User: The target is the rhamnose utilization protein RhaD from Dysgonomonas.

Target sequence: MDAQESTYVKGKGYEGYIFFENHFIFGSIENQKDRYTPTIDDIDEAENILKNSIDAEMEKYCPYPCKPNGEARITKNKIKKYKRQYAGYITNDRDIIIYINLLHDNDIPKDRLKSDIVWVSDGGSNYWQIYVNITKRKLFGMSINGIA

Starting minibinder: GKLEEFEAEVKKLKENFQKVIERLQNELKKSKNLKKKKRIIKEMIMQAAQFYKALVEKELGGKDPELAEIKKKMIDEEKEEAIKEVEEILENQ

Computed backbone of the complex, before any changes:
Amino acid sequence: MDAQESTYVKGKGYEGYIFFENHFIFGSIENQKDRYTPTIDDIDEAENILKNSIDAEMEKYCPYPCKPNGEARITKNKIKKYKRQYAGYITNDRDIIIYINLLHDNDIPKDRLKSDIVWVSDGGSNYWQIYVNITKRKLFGMSINGIA
Amino acid sequence: GKLEEFEAEVKKLKENFQKVIERLQNELKKSKNLKKKKRIIKEMIMQAAQFYKALVEKELGGKDPELAEIKKKMIDEEKEEAIKEVEEILENQ
Repeated sequence: MDAQESTYVKGKGYEGYIFFENHFIFGSIENQKDRYTPTIDDIDEAENILKNSIDAEMEKYCPYPCKPNGEARITKNKIKKYKRQYAGYITNDRDIIIYINLLHDNDIPKDRLKSDIVWVSDGGSNYWQIYVNITKRKLFGMSINGIA
Repeated sequence: GKLEEFEAEVKKLKENFQKVIERLQNELKKSKNLKKKKRIIKEMIMQAAQFYKALVEKELGGKDPELAEIKKKMIDEEKEEAIKEVEEILENQ
């Protein structure tokens, strides 16, 4: 396949790749009716929701005094450093969901970042994922990688 | 018909999986750092797990979703075992 799998996006405090609706389906994404290619406006909205809600979502994920893997908690002031990979889908209830894969790893080549959703098995808080329901303006499904 | 449609979807999945693996293999060949090699090999295992789960969903998702979930869990267990083995082997170098 010689077609581009994604398109680059950069906004205030974020940058990454929007994967097209014809990219591979995540094997474990539930309640998915149709794939969907997020627009640039969808991404900006998703990132605003993320910034405004991540501190509360981190508290739900790992309530104080929990430290995920013994590492520092993810907060709104610490999310700029991650490259993003975005994929979208529409639920059976017609909600628009933006999956965000967040990666802090300078060793991953750009041709991998733009072509494949990168699945790292460990590496702690350098790799985490979250879903943004932009229809209902909610975060869900936060997952921080473990450590080896 | 319906069989031909299924076979075309499986062929497309296999082709896309092969492209991902080829990119990872190229990255591995360029890598000189053990930590980076380990990350790449483990990513190949992660991608393979996603591919096999996608096949299970195509084959069983509409017909027997309970069995599909059992098989996906088995795939994830095998993935975790393979990840652990890679970590152990490379640590003993």

All structures and outcomes here are computed predictions, and no binding has been measured. What does E27M/K42R do to the binder?

Model: Predicted affinity is much lower, and no reliable binding pose emerges. The binder's E27 rests against target P109 and forms a salt bridge with R112, while its K42 pairs with target D122. Methionine cannot keep the first bridge, whereas arginine could keep the second, so the lost negative charge is the likelier cause.

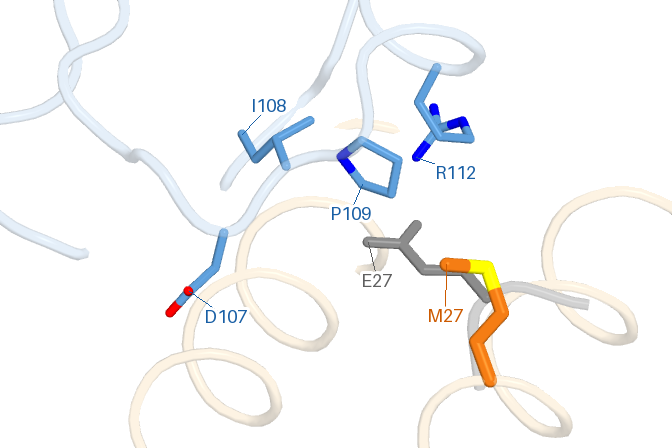
E27M overlaid on the earlier pose near target P109 and R112, with the old side chain gray, the new one orange and target residues blue. In every panel, a dashed line is a polar contact in that particular model; a bond that most other predictions lack is treated as absent in the text.

User: What about R23Y/Q47M?

Model: Predicted affinity drops sharply, leaving the pose uncertain. In the starting binder, R23 lies against target S115 and D116 and forms a salt bridge with the latter. Q47 hydrogen-bonds to the backbone of target I117 and touches W119. Tyrosine lacks the charge and methionine the amide, so either loss could matter.

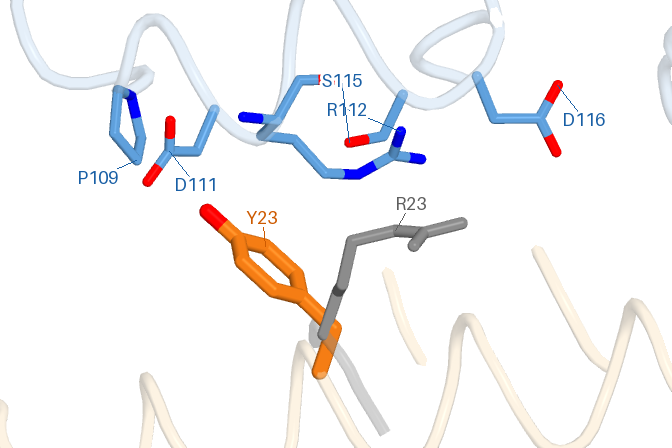
R23Y with target R112, S115 and D116.

User: How does F17L/E43K fare?

Model: Its predicted affinity is far lower, with no dependable pose. Binder F17 has no consistent target contact, but E43, on the second helix, forms a salt bridge with target R112. Lysine would turn that attraction into repulsion, a plausible explanation.

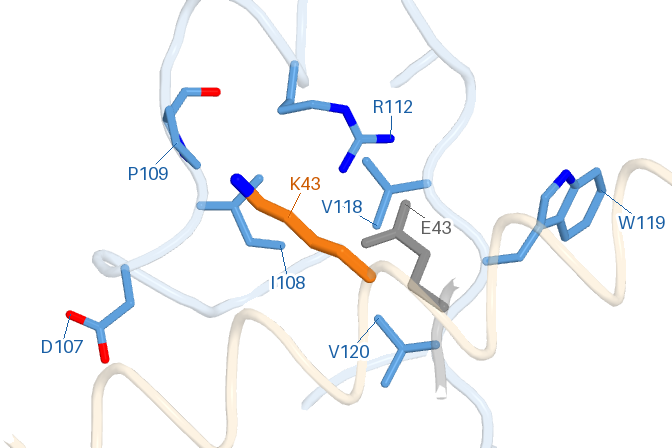
E43K overlaid on the earlier pose near target R112 and W119.

User: And N16F/R23K/E27Y/E43F?

Model: Predicted affinity is much lower, and the binder cannot be placed with confidence. The replacements alter N16, which touches target F24, and R23, which pairs with target D116. They also remove both glutamates that bridge to target R112, probably a costly exchange for uncharged rings.

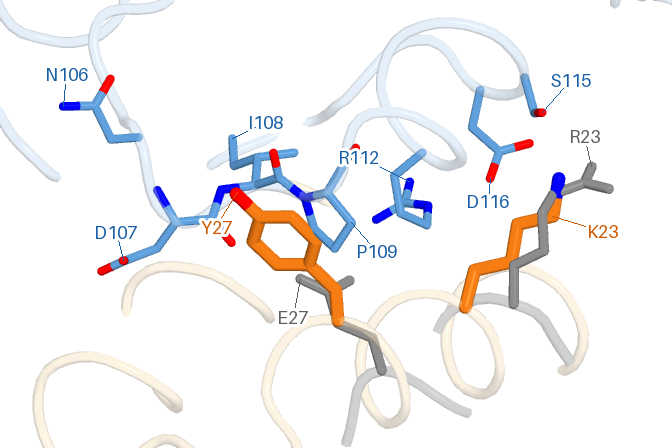
R23K and E27Y overlaid on the earlier pose near target P109, R112 and D116.

User: What happens with L13E/I83Y?

Model: The design has far lower predicted affinity and no settled pose. Binder L13 sits against target F24, and I83, on the third helix, against target S121. Glutamate puts a charge beside a nonpolar ring, and tyrosine adds bulk. Either may be poorly tolerated.

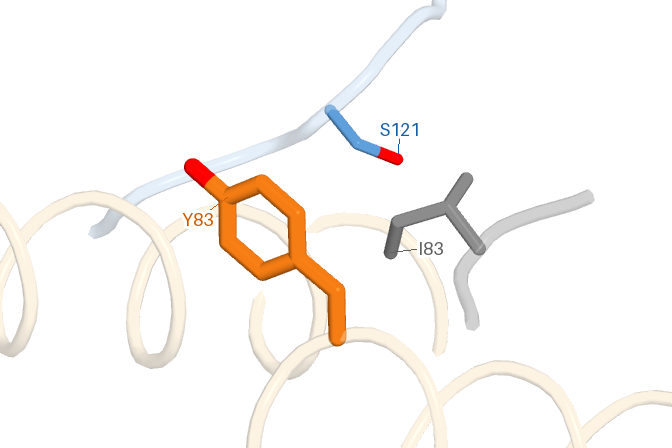
I83Y overlaid on the earlier pose near target S121.

User: What does N16L/N33K do?

Model: Predicted affinity is higher, making this the best design so far. Where the binder's N16 touched target F24, L16 leans on F26, and a nonpolar side chain should suit that aromatic patch. Position 33, in a loop, has no regular target contact either way, so leucine is the more likely contributor.

Elsewhere, binder E43 now lies against target W119 and hydrogen-bonds to its backbone, and R39 no longer sits close to the like-charged target R112. Binder M46 loses contact with target S121, and Q47 with W119.

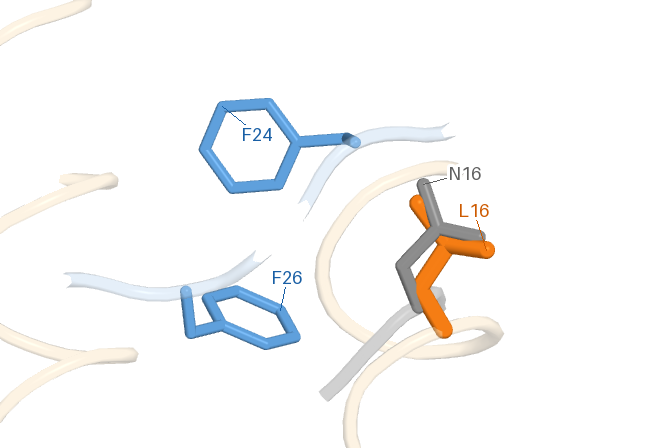
N16L with target F24 and F26.

User: What if L24I/K35R is added to that?

Model: Predicted affinity falls a long way, and the binder adopts a different pose. Its L24 rested on target R112, whereas I24 meets F26. Position 35 stays off the interface. Isoleucine branches closer to the backbone and may fit the original site less well, though the contacts do not explain so large a shift.

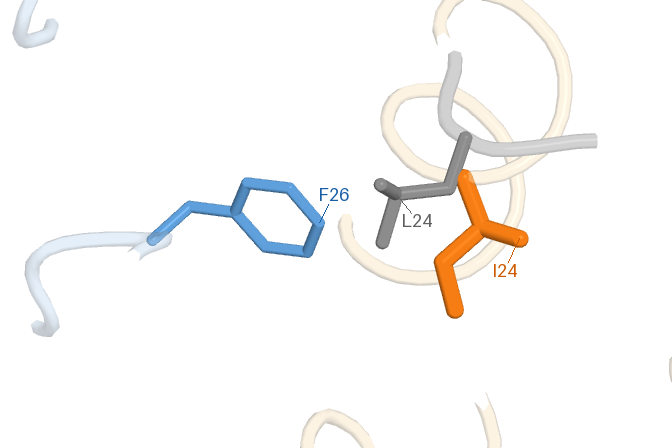
L24I near target F26, with the old binder overlaid on the new pose.

User: How about L24F/E43K?

Model: Predicted affinity is far below that of the best design so far, with no reliable pose. Both binder positions touch target R112. Phenylalanine may crowd it, while lysine would repel it and could not accept glutamate's hydrogen bond from the target's W119 backbone.

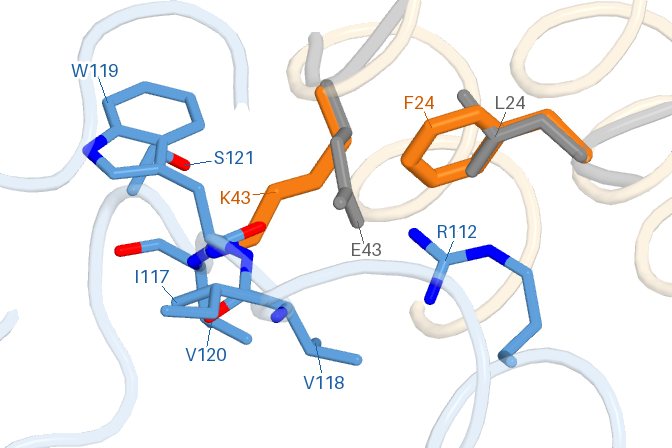
E43K and L24F overlaid on the earlier pose near target R112 and W119.

User: And E43D/Q50R?

Model: This gives much lower predicted affinity and an unresolved pose. Aspartate keeps the charge of binder E43 but may be too short to reach both R112 and the W119 backbone on the target. Binder Q50 lies against target F26 and G27, where a long, charged arginine could also be unwelcome.

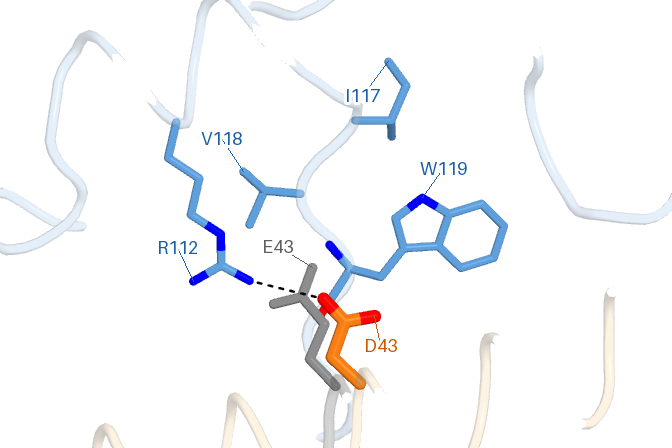
E43D with target R112, V118 and W119.

User: What comes of L24F/E43P?

Model: Predicted affinity is again far lower, without a trustworthy pose. Proline gives up the binder's E43 interactions with target R112 and W119 and tends to disrupt a helix. Phenylalanine also changes the fit against R112, so the two effects cannot be separated.

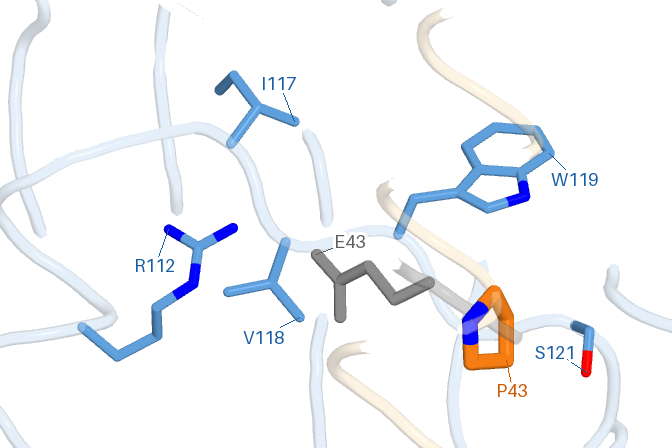
E43P with target R112, V118 and W119.

User: What about L16N/I21M/K33N/A82G?

Model: Predicted affinity is much lower. Binder position 16 returns from target F26 to F24, and E43 loses its hydrogen bond to the target's W119 backbone. Binder R39 approaches target R112 again, while M46 and Q50 pick up contacts with target S121 and W119, respectively.

Positions 21, 33 and 82 have no lasting target contact. The result fits a preference for leucine at 16, although glycine at 82 could also weaken the binder's third helix.

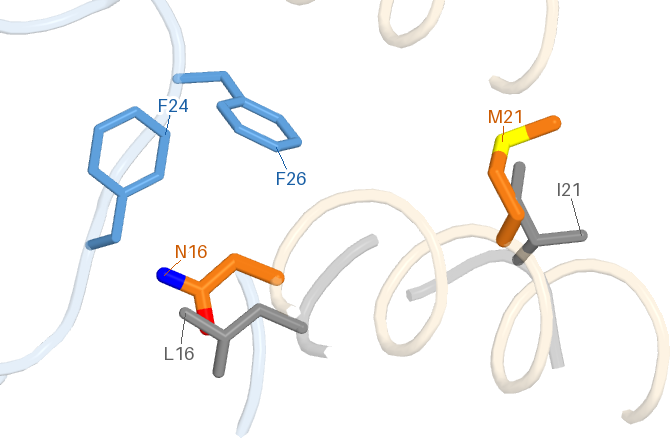
L16N and I21M with target F24 and F26.

User: How does E27K/Q47Y compare?

Model: Its predicted affinity is far lower, and its placement is uncertain. Lysine reverses the charge with which binder E27, beside target P109, pairs with R112. Binder Q47 now only grazes target F26 and I117, but a tyrosine ring may need more room than the site offers.

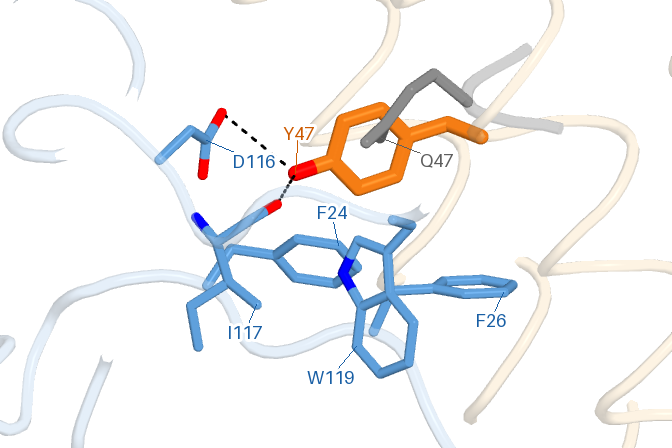
Q47Y with target F26, I117 and W119.

User: And R23K/Q50K?

Model: Predicted affinity declines steeply, and no clear pose remains. Binder R23 touches target D111 and S115 and pairs with D116. Lysine keeps the charge but lacks arginine's broad hydrogen-bonding tip. At binder position 50, it brings a charge to target F26 and G27, as arginine did, so that site may disfavor positive side chains.

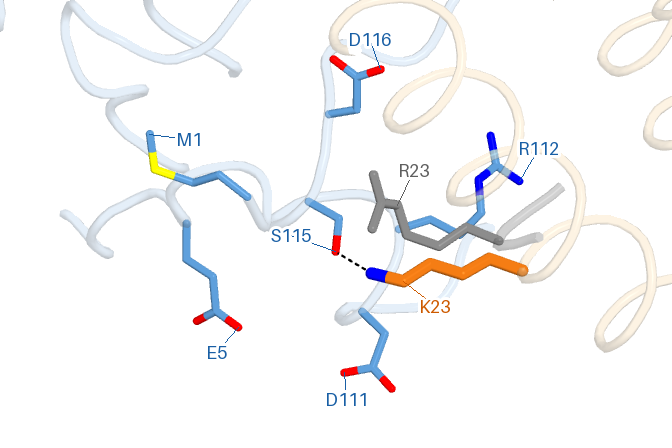
R23K with target D111, S115 and D116.

User: What does L13M/L24D/R39L/E43L do?

Model: It leaves predicted affinity much lower, with no dependable pose. In the best design so far, L13 touches target F24, L24 touches R112 and R39 touches V120, while E43 holds R112 and W119. Aspartate at 24 might in principle pair with target R112, but any such benefit appears outweighed, perhaps by losing the polar interactions of binder E43.

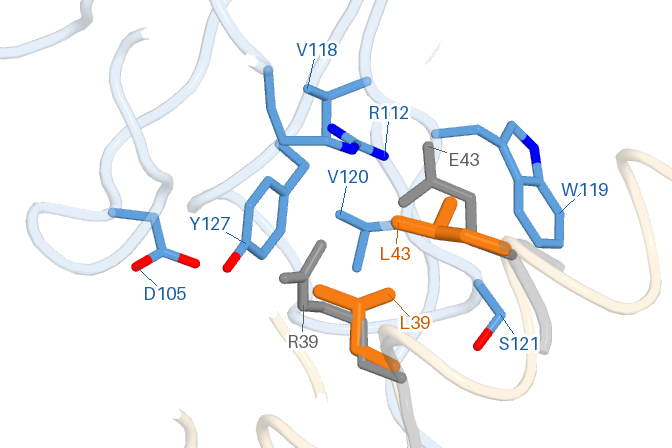
R39L and E43L overlaid on the earlier pose near target R112, W119 and V120.

User: What about L24F/M46E?

Model: Predicted affinity is far lower, and the binder shifts to another pose. Its L24 had rested on target R112 and its M46 on W119, yet neither new residue keeps a stable target contact. Glutamate is probably a poor substitute for methionine against the tryptophan ring, and phenylalanine may again be too bulky.

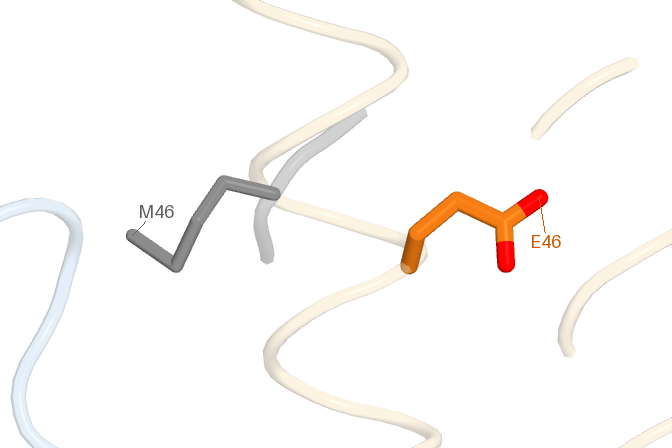
M46E with the old binder overlaid on the new pose and no target residue near enough to draw.

User: How does K35R/M46L/Q47L/Q50M fare?

Model: Predicted affinity rises, and this becomes the best design so far. Binder L47 sits against target F26, which glutamine only brushed. M50 keeps the contacts with target F26 and G27 and adds W119, while L46 touches S121 as well as W119. R35 stays off the interface, and binder R39 comes close to target R112 again.

Exchanging two polar amides for nonpolar side chains plausibly covers the target's aromatic rings better, though no single replacement can be credited.

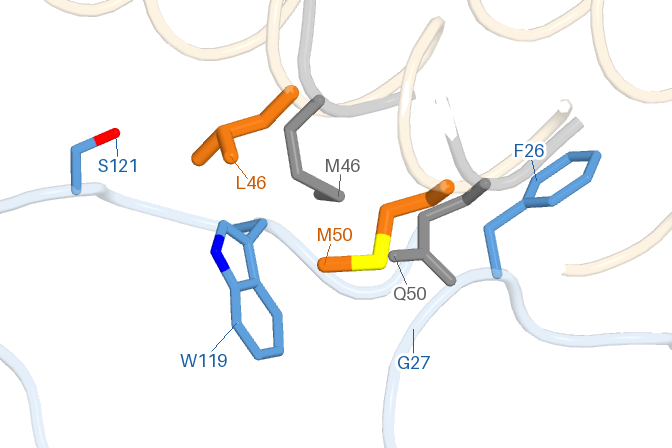
Q50M and M46L with target F26, G27, W119 and S121.

User: From there, what does L16M/E43R/L47I/F51Y do?

Model: Predicted affinity is much lower, and the pose becomes unreliable. Binder L16, L47 and F51 all touch target F26, with L16 also reaching F24, so those replacements reshape one nonpolar cluster. Arginine at 43 would also face the positive target R112 and give up the hydrogen bond to the W119 backbone, which seems the largest disturbance.

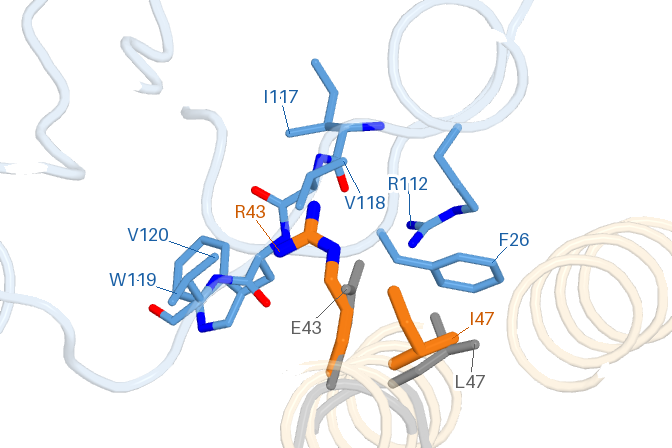
E43R and L47I overlaid on the earlier pose near target F26, R112 and W119.

User: And L46M/L90I?

Model: Predicted affinity is higher, so both replacements are kept. Binder M46 still lies against target W119 but lacks leucine's contact with S121, and position 90 has no consistent target contact before or after. Binder K36 trades a hydrogen bond to the backbone of target D107 for a salt bridge with that residue. These small shifts do not clearly explain the gain.

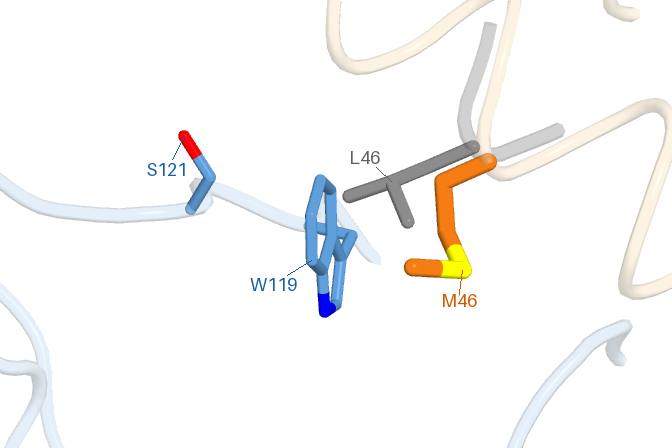
L46M with target W119 and S121.

User: Which design is best overall?

Model: The one just described, which differs from the start by N16L/N33K/K35R/Q47L/Q50M/L90I. Its predicted affinity is far higher than the starting binder's, and its interface is modelled with confidence.

Final sequence: GKLEEFEAEVKKLKELFQKVIERLQNELKKSKKLRKKKRIIKEMIMLAAMFYKALVEKELGGKDPELAEIKKKMIDEEKEEAIKEVEEIIENQ

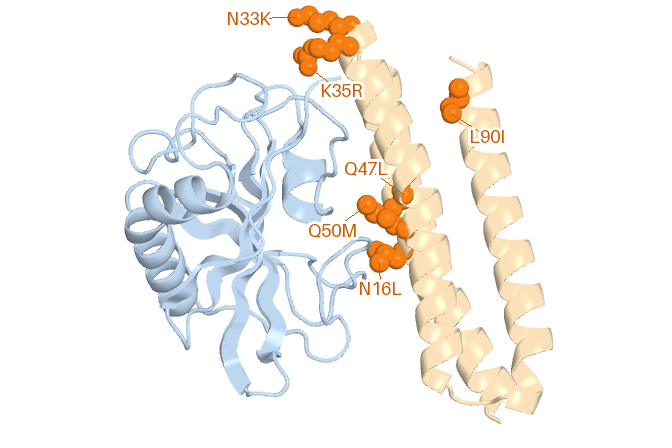
The whole final complex, with the target pale blue, the binder pale orange and side chains that differ from the start as orange spheres.

User: What does this target want from a binder?

Model: The predictions favor nonpolar cover for the target's aromatic loop residues. Binder L16, F17, V20, L47, M50, F51 and A54 gather around target F26, with L13, L16 and A54 covering F24, and M46 and M50 lying against W119. Shape seems to matter too, since designs with other nonpolar residues at 16 or 47 fare poorly, albeit alongside further replacements.

They also favor matched charges. Binder E27 and E43 pair with target R112, L24 rests against it, and E43 hydrogen-bonds to the target's W119 backbone. Binder R23 pairs with target E5 and D116, K19 with D2, K36 with D107, and K42 with D122.

Every design replacing binder R23, L24, E27 or E43 has much lower predicted affinity, even with conservative choices. Because replacements always come in groups, their individual roles remain inferences. On that evidence, the predictions favor keeping those four residues and avoiding positive charge at 27 or 43, proline in the second helix, and charged side chains at 13, 46 or 50.